The target is a TIGR02391 family protein from an Acidobacteriota bacterium, and the sequence used here may be just one domain of it.

Target sequence: MIQINQKEQEKAYVHEQFTRNFKELQLLGQGLMKDHETGKLNAKKLEKSAKSINRCARTLKPILALGDLGEEQNFDKEIGTSVEFDSSIRKLGTLIWDFAHNPALKNSKVFDTKHAARAQSDLLTIIELSKLLGDRAKTYPGSSVTTQK

The site examined here spans a helical stretch near the target's N-terminus, a helix end and loop from P62 to G70, and a helix-loop-helix segment from A104 to Q120. The binder was a 93-residue minibinder, and every substitution below refers to its chain.

Starting design: DDDDDDELTEDELADLEILEELIEELKELYRKYRRLKKNGPDEYDKKEKKEIKKEFRKPLDKAFEILEKNRDNPYFITAYFQALRYERKFEAQ

Structure prediction before any mutation:
């Protein structure tokens, strides 16, 4: 009896954590892309946004049953030029958009194995890329890309 | 007034309990599979690999059946991803 009530509370907590962080991740991605597209993104904002995205995505990781799968590995640490930063920022924004609109994660979800696997893969890539961008953000020249390279 | 997100029916709670048992069964099968993998691919018996793949299919298929029954219920999202994780663990090998 007490154990059953505790299990119900744990399930409700996990559901709340998912709903909150899923929404927050989408908002963070939208904000990042807006700042980037409007020329308002600088090194400090990129660092803040990438770290917030990483934290939010890492909170979702166990909810999607990804457990202790490594996040601090494998990603190429070769972001150094303005073009490479812009490409990676756009990729991160696209990944967050695809994750947020994945049918396996919507309120009235259509569960199938392929969409769920894609959601997991996208989340892991979001975690890795946001960490890389956060680590490299100090060298970001800013979104004054109107001078194009 | 009523928060649909706050309550599990008796039927849904029973389904979650069955899923927990099925996930635990998959976990034990995966532990057995990992032991064989640690002996190295050259020592991995083709017959034992095939039999483990047969053994996990039943609890996995049952889990997905229950998950499809409850696909509109967000309380099942973690169990769904747990079942998917085990499916991929066994198929990746």
């Amino acid at each position: 009896m007490i154990q059953i009530n505790q299990k119900e509370q744990e399930k409700a907590y996990v559901h709340e954590q998912f709903t909150r962080n899923f929404k927050e991740l989408q908002l963070l991605g939208q904000g990042l892309m807006k700042d980037h597209e409007t020329g308002k993104l600088n090194a400090k904002k990129l660092e803040k946004s990438a770290k917030s995205i990483n934290r939010c995505a890492r909170t979702l990781k166990p909810i999607l049953a990804l457990g202790d799968l490594g996040e601090e590995q494998n990603f190429d640490k070769e972001i150094g030029t303005s073009v490479e930063f812009d490409s990676s920022i756009r990729k991160l924004g696209t990944l967050i958009w695809d994750f947020a609109h994945n049918p396996a994660l919507k309120n009235s979800k259509v569960f199938d194995t392929k969409h769920a696997a894609r959601a997991q893969s996208d989340l892991l890539t979001i975690i890795e890329l946001s960490k890389l961008l956060g680590d490299r953000a100090k060298t970001y020249p800013g979104s004054s890309v109107t001078t194009q390279k | 007034d009523d928060d649909d997100d706050d309550e599990l029916t008796e039927d849904e709670l029973a389904d979650l309990e069955i899923l927990e048992e099925l996930i635990e069964e998959l976990k034990e099968l995966y532990r057995k599979y990992r032991r064989l993998k640690k002996n190295g691919p050259d020592e991995y018996d083709k017959k034992e690999k095939k039999e483990i793949k047969k053994e996990f299919r039943k609890p996995l298929d049952k889990a997905f059946e229950i998950l499809e029954k409850n696909r509109d219920n967000p309380y099942f999202i973690t169990a769904y991803f747990q079942a998917l994780r085990y499916e991929r663990k066994f198929e990746a090998q």

Every structure and binding outcome described here was computed rather than measured. The starting design, which could not be placed on the target with confidence, served as the first working design.

The first candidate carried N73->Y, in a binder loop where the asparagine had no contacts that could be trusted. The modelled interaction got weaker, and the substitution was dropped. The tyrosine version also lacked a reliable pose, so there was no structural explanation to offer.

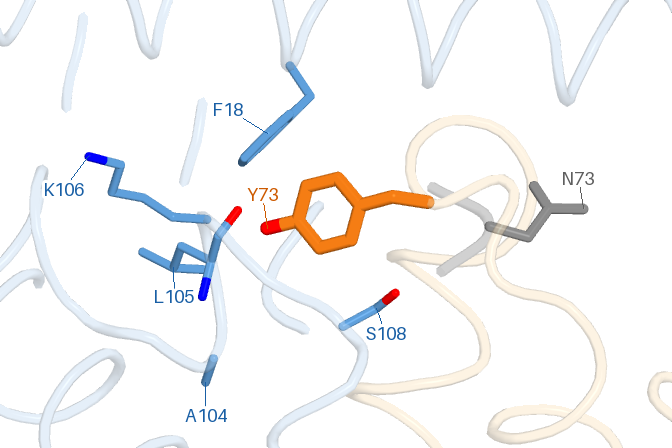
N73->Y near target F18, A104 and L105, with the old side chain in gray, the new one in orange and target residues in blue. In every panel, a dashed line is a polar contact in that particular model; the text follows the consensus of the predictions, so the two can differ.

Next came F81->Q, which replaced an aromatic ring in the binder's third helix, its partners still unknown, with a polar amide. This was predicted to diminish binding and was not kept. The placement remained uncertain, leaving no contacts to interpret.

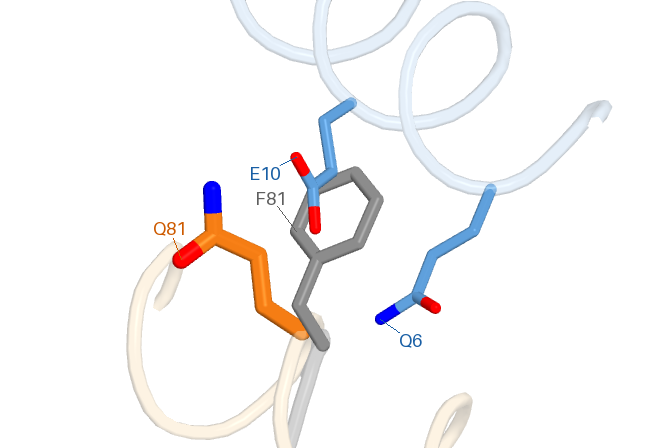
F81->Q near target Q6 and E10, with the old binder laid onto the new pose.

F81->Y + E87->L added a hydroxyl to that ring and removed a negative charge farther along the helix. Neither original residue had an established partner. The modelled interaction weakened, so both were restored. With two changes and no dependable pose, neither could be singled out.

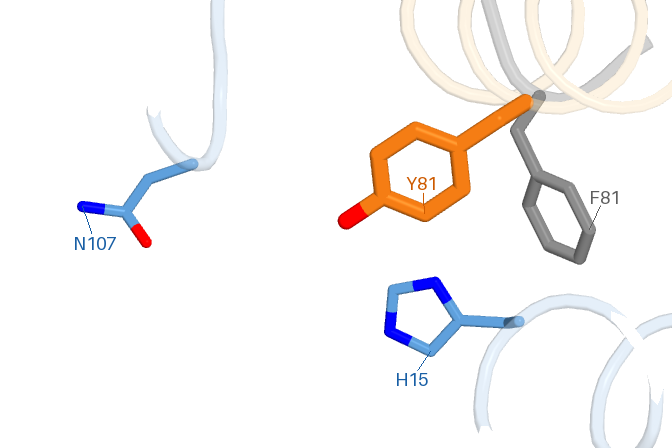
F81->Y near target H15 and N107, with the old binder laid onto the new pose.

Y80->K exchanged another third-helix aromatic, likewise without known contacts, for a flexible, positively charged side chain. It was predicted to boost binding, and this candidate became the working design. A credible pose now appeared, in which K80 hydrogen-bonded to the backbone of target A104 and packed against A104 and F111. A lysine can lay its carbon chain along a nonpolar surface while its amino group reaches backbone carbonyls, a combination that probably suited this spot where a target helix ends.

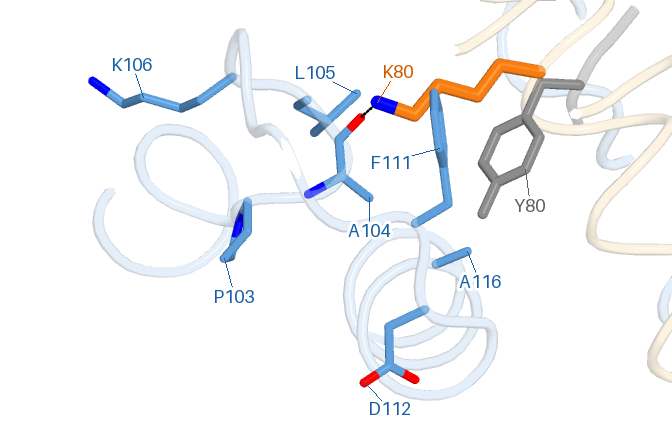
Y80->K among target P103, A104, L105, K106 and F111.

F81->I altered a residue whose surroundings could now be read: the phenylalanine lay against target L64, A104, L105, A116, A119 and Q120. The modelled interaction got much weaker, and F81 stayed. With isoleucine, the binder no longer had a trustworthy pose. Isoleucine is hydrophobic too, but shorter and branched near the backbone, so it probably could not fill the same pocket. Together with the glutamine and tyrosine candidates, whose evidence was less direct, this suggested a preference for a flat ring with no polar group.

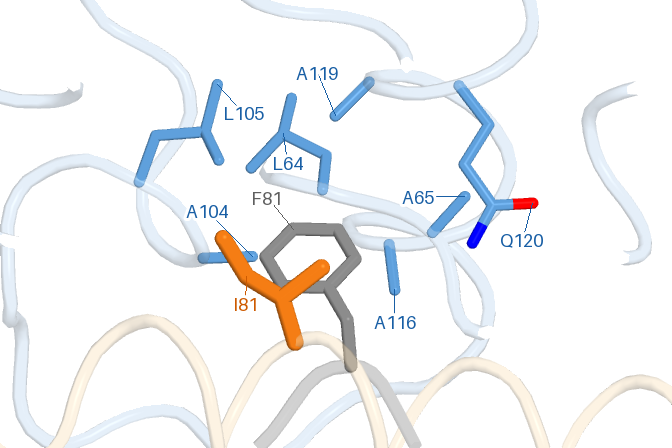
F81->I surrounded by target L64, A104, L105, A116, A119 and Q120.

T78->I + R85->N changed two polar residues of the third helix. T78 had touched target I63 and hydrogen-bonded to its backbone, while R85 had made a salt bridge with D68, a hydrogen bond to the A65 backbone and a packing contact with L69. The modelled interaction got stronger, and both substitutions were carried forward. The pose shifted, with I78 settling against target F18, I63 and L64, and N85 against L69 and A116. Binder E17 gained a salt bridge with target K7, although binder E7 approached the like-charged target E8 and K80 lost its bond to A104. Better coverage of a hydrophobic patch may have outweighed the lost polar contacts, but the credit could not be divided between the substitutions.

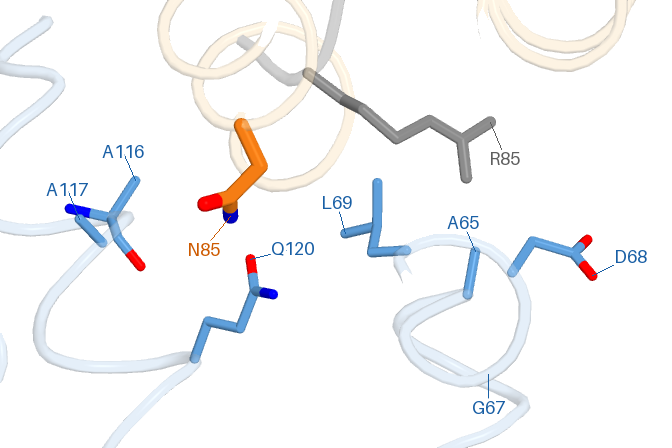
R85->N beside target A65, D68, L69 and A116.

L84->M concerned a third-helix leucine that rested on target F111, D112, T113 and A116. Predicted binding was essentially unchanged, and the working design kept leucine. Methionine touched much the same surface, adding A104 and giving up D112. Either medium-sized nonpolar side chain apparently served here.

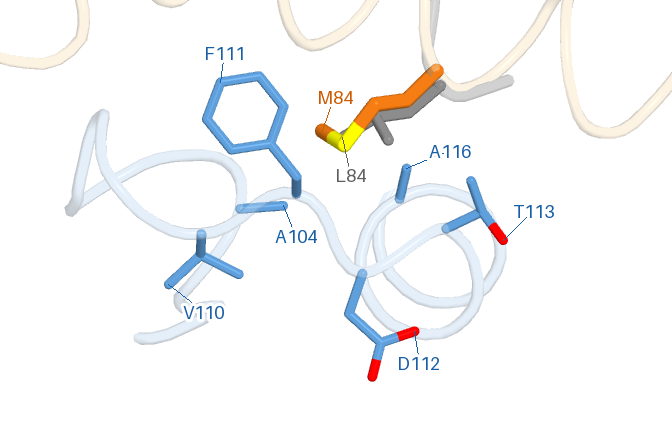
L84->M against target A104, F111, D112, T113 and A116.

L67->N + R71->N involved two binder residues that packed against target F111, one from the second helix and one from the following loop. R71 also hydrogen-bonded to the backbone of target K109. The pair was predicted to diminish binding sharply and was discarded. No reliable pose remained. Two short polar side chains probably covered the F111 ring poorly compared with leucine and the long stem of arginine, though either change might have done most of the damage.

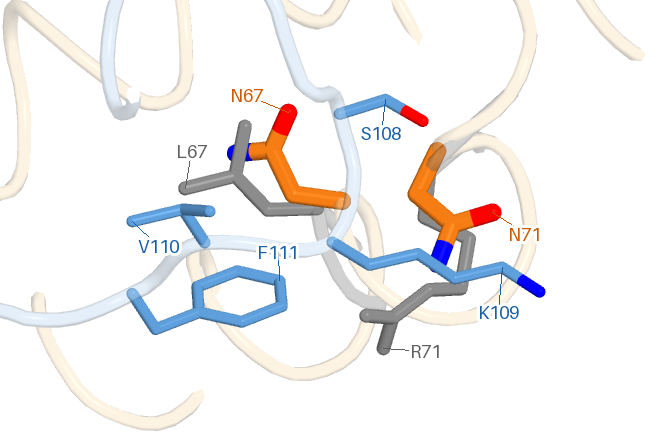
L67->N + R71->N near target S108, K109, V110 and F111.

E7->W + R71->E replaced the binder loop glutamate lying near target E8 and reversed the charge of the arginine that met K109 and F111. The modelled interaction became weaker, and neither substitution was retained. W7 found no steady partner, while E71 touched target K109 but had neither the backbone hydrogen bond nor the F111 contact. Those losses may have mattered more than relieving a charge repulsion or gaining a few contacts elsewhere. Arginine's value remained an inference, since position 71 was never changed alone.

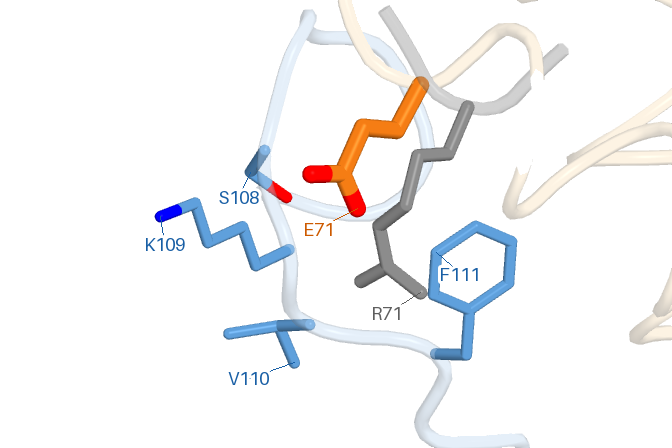
R71->E beside target S108, K109, V110 and F111.

Q82->K addressed a third-helix glutamine that hydrogen-bonded to the backbone of target I63 and lay against L64 and A65. The change was predicted to boost binding and entered the working design. K82 kept the packing without the hydrogen bond. Elsewhere, binder I77 reached target K106 and K80 bonded to that residue's backbone, while binder D72 lost a salt bridge with target K109. The local contacts did not explain the gain, which may have come from a small resettling of the helix.

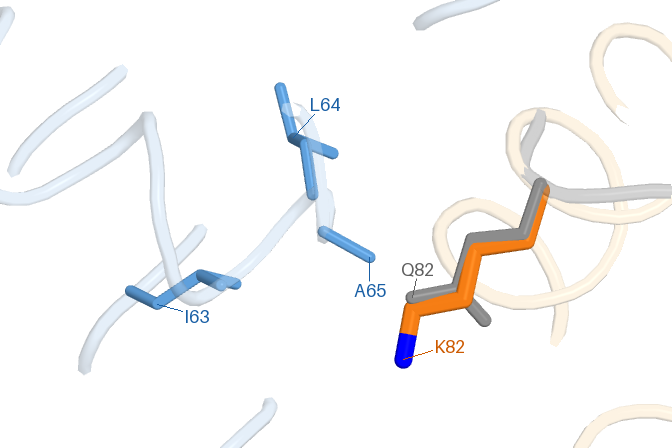
Q82->K next to target I63, L64 and A65.

K80->Y + L84->Y put aromatic rings one helical turn apart. By then K80 was hydrogen-bonding to the backbones of target P103, K106, S108 and V110 and to the S108 side chain, besides packing on A104 and F111. L84 lay against target F111, T113 and A116. The modelled interaction got far weaker, and the working design stood. The candidate could not be positioned with confidence, like the earlier designs with tyrosine at 80. A single hydroxyl on a rigid ring probably could not replace lysine's network of bonds. Y84 might have added crowding, but it was not tested separately.

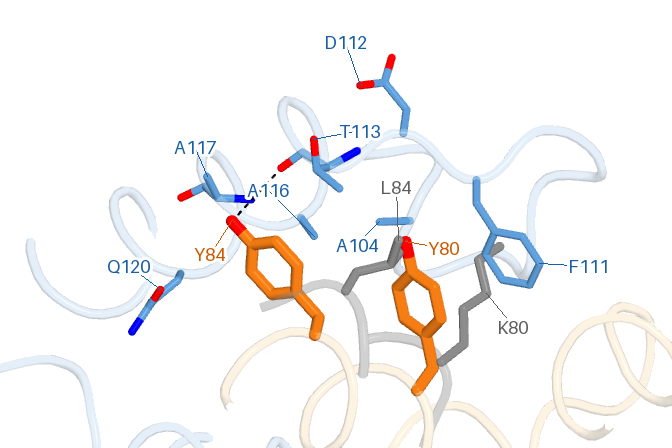
K80->Y + L84->Y near target A104, F111, T113 and A116.

D3->W + R88->Y paired a change in the binder's N-terminal tail, where D3 had no lasting target contact, with one late in the third helix. There, R88 packed against target T113 and A117 and hydrogen-bonded to Q120. The modelled interaction strengthened, and both were adopted. W3 made no lasting contact either, and Y88 retained the packing but not the hydrogen bond. Binder N85 now touched target Q120 and bonded to the A116 backbone, and I78 regained a contact with target L64. Tyrosine may have let the helix sit more snugly, although a contribution from W3 could not be excluded.

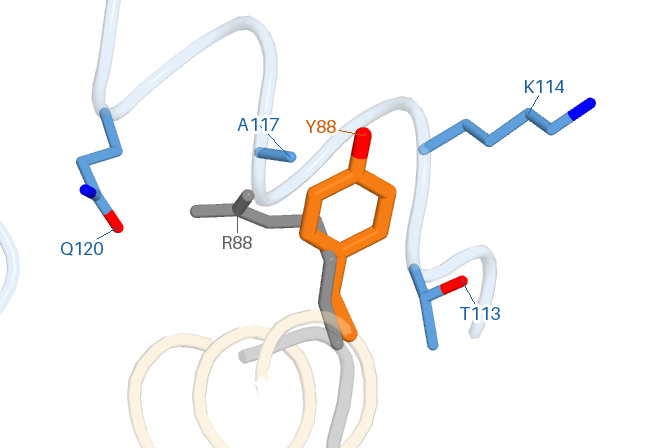
R88->Y alongside target T113, K114, A117 and Q120.

I78->P revisited the residue lying on target F18, I63 and L64. Proline was predicted to boost binding and joined the working design. It touched the same three residues, while binder K82 gained a hydrogen bond to the backbone of target P62 and exchanged its A65 contact for L66. Proline often disrupts helices but is better tolerated near their beginnings, as here. Its compact, rigid ring may have kept the nonpolar contact while improving the seating of its neighbours.

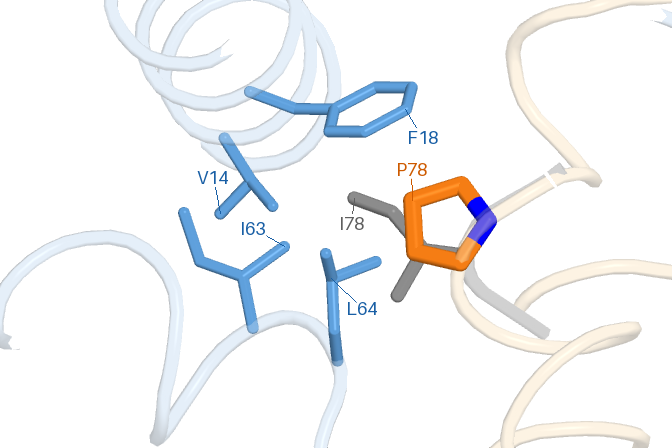
I78->P facing target V14, F18, I63 and L64.

E17->L tested a glutamate in the binder's first helix that touched target K7 and K11 and formed a salt bridge with K11. The modelled interaction stayed about the same, and glutamate was retained. Leucine only grazed the two lysines, and binder L13 lost its contact with K11. That salt bridge evidently contributed little, perhaps because water competes well for charges on a protein's surface.

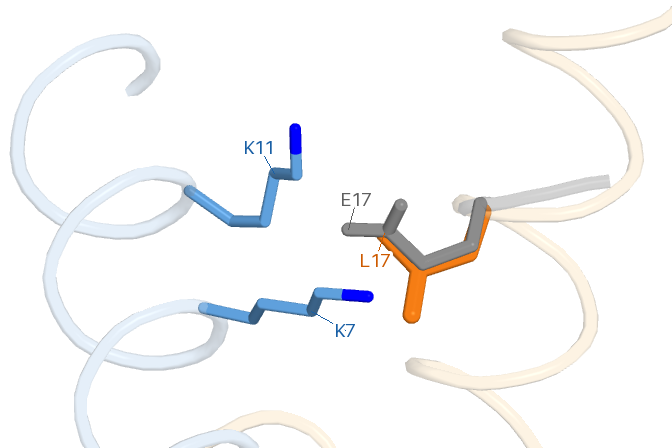
E17->L near target K7 and K11.

Y75->F removed the hydroxyl from a tyrosine at the start of the third helix, which leaned on target H15. This made no appreciable difference to predicted binding, so Y75 remained. Phenylalanine kept the H15 contact, suggesting that the hydroxyl was dispensable. The salt bridge from binder E17 to target K11 disappeared, again at no apparent cost.

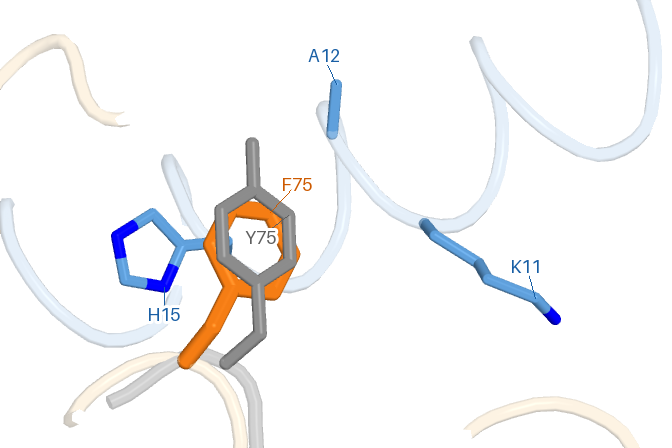
Y75->F near target K11, A12 and H15.

The best design overall therefore carried D3->W + T78->P + Y80->K + Q82->K + R85->N + R88->Y. It had a confidently modelled interface and was predicted to bind far better than the starting design.

Final design: DDWDDDELTEDELADLEILEELIEELKELYRKYRRLKKNGPDEYDKKEKKEIKKEFRKPLDKAFEILEKNRDNPYFIPAKFKALNYEYKFEAQ

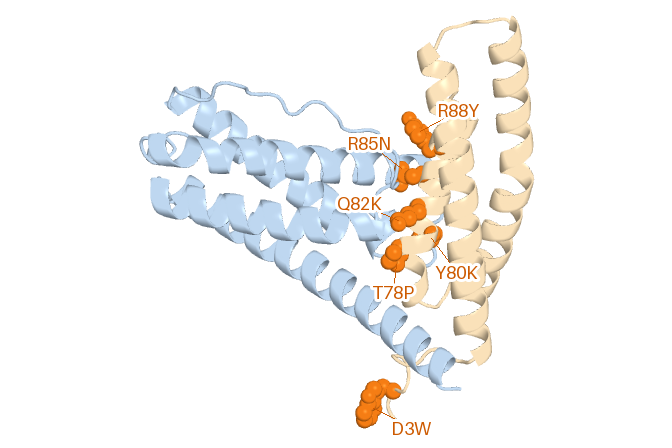
The final complex, with the target in pale blue, the binder in pale orange and side chains that differ from the start as orange spheres.

The predictions favored an interface carried by the binder's third helix. Its clearest needs were lysine at 80, to reach the target backbone between A104 and V110, and phenylalanine at 81, to fill the pocket lined by target L64, L105, A116, A119 and Q120. They also favored a compact nonpolar residue at 78, best of all proline, against target F18, I63 and L64, along with lysine at 82 and leucine or methionine at 84. Asparagine at 85, tyrosine at 88, and binder L67 and R71 around target F111 were supported only by paired substitutions. Position 17 and the hydroxyl at 75 left room for variation. The changes to avoid, by these predictions, were tyrosine at 80, a branched or more polar replacement at 81, and short polar or acidic side chains where the binder covered target F111.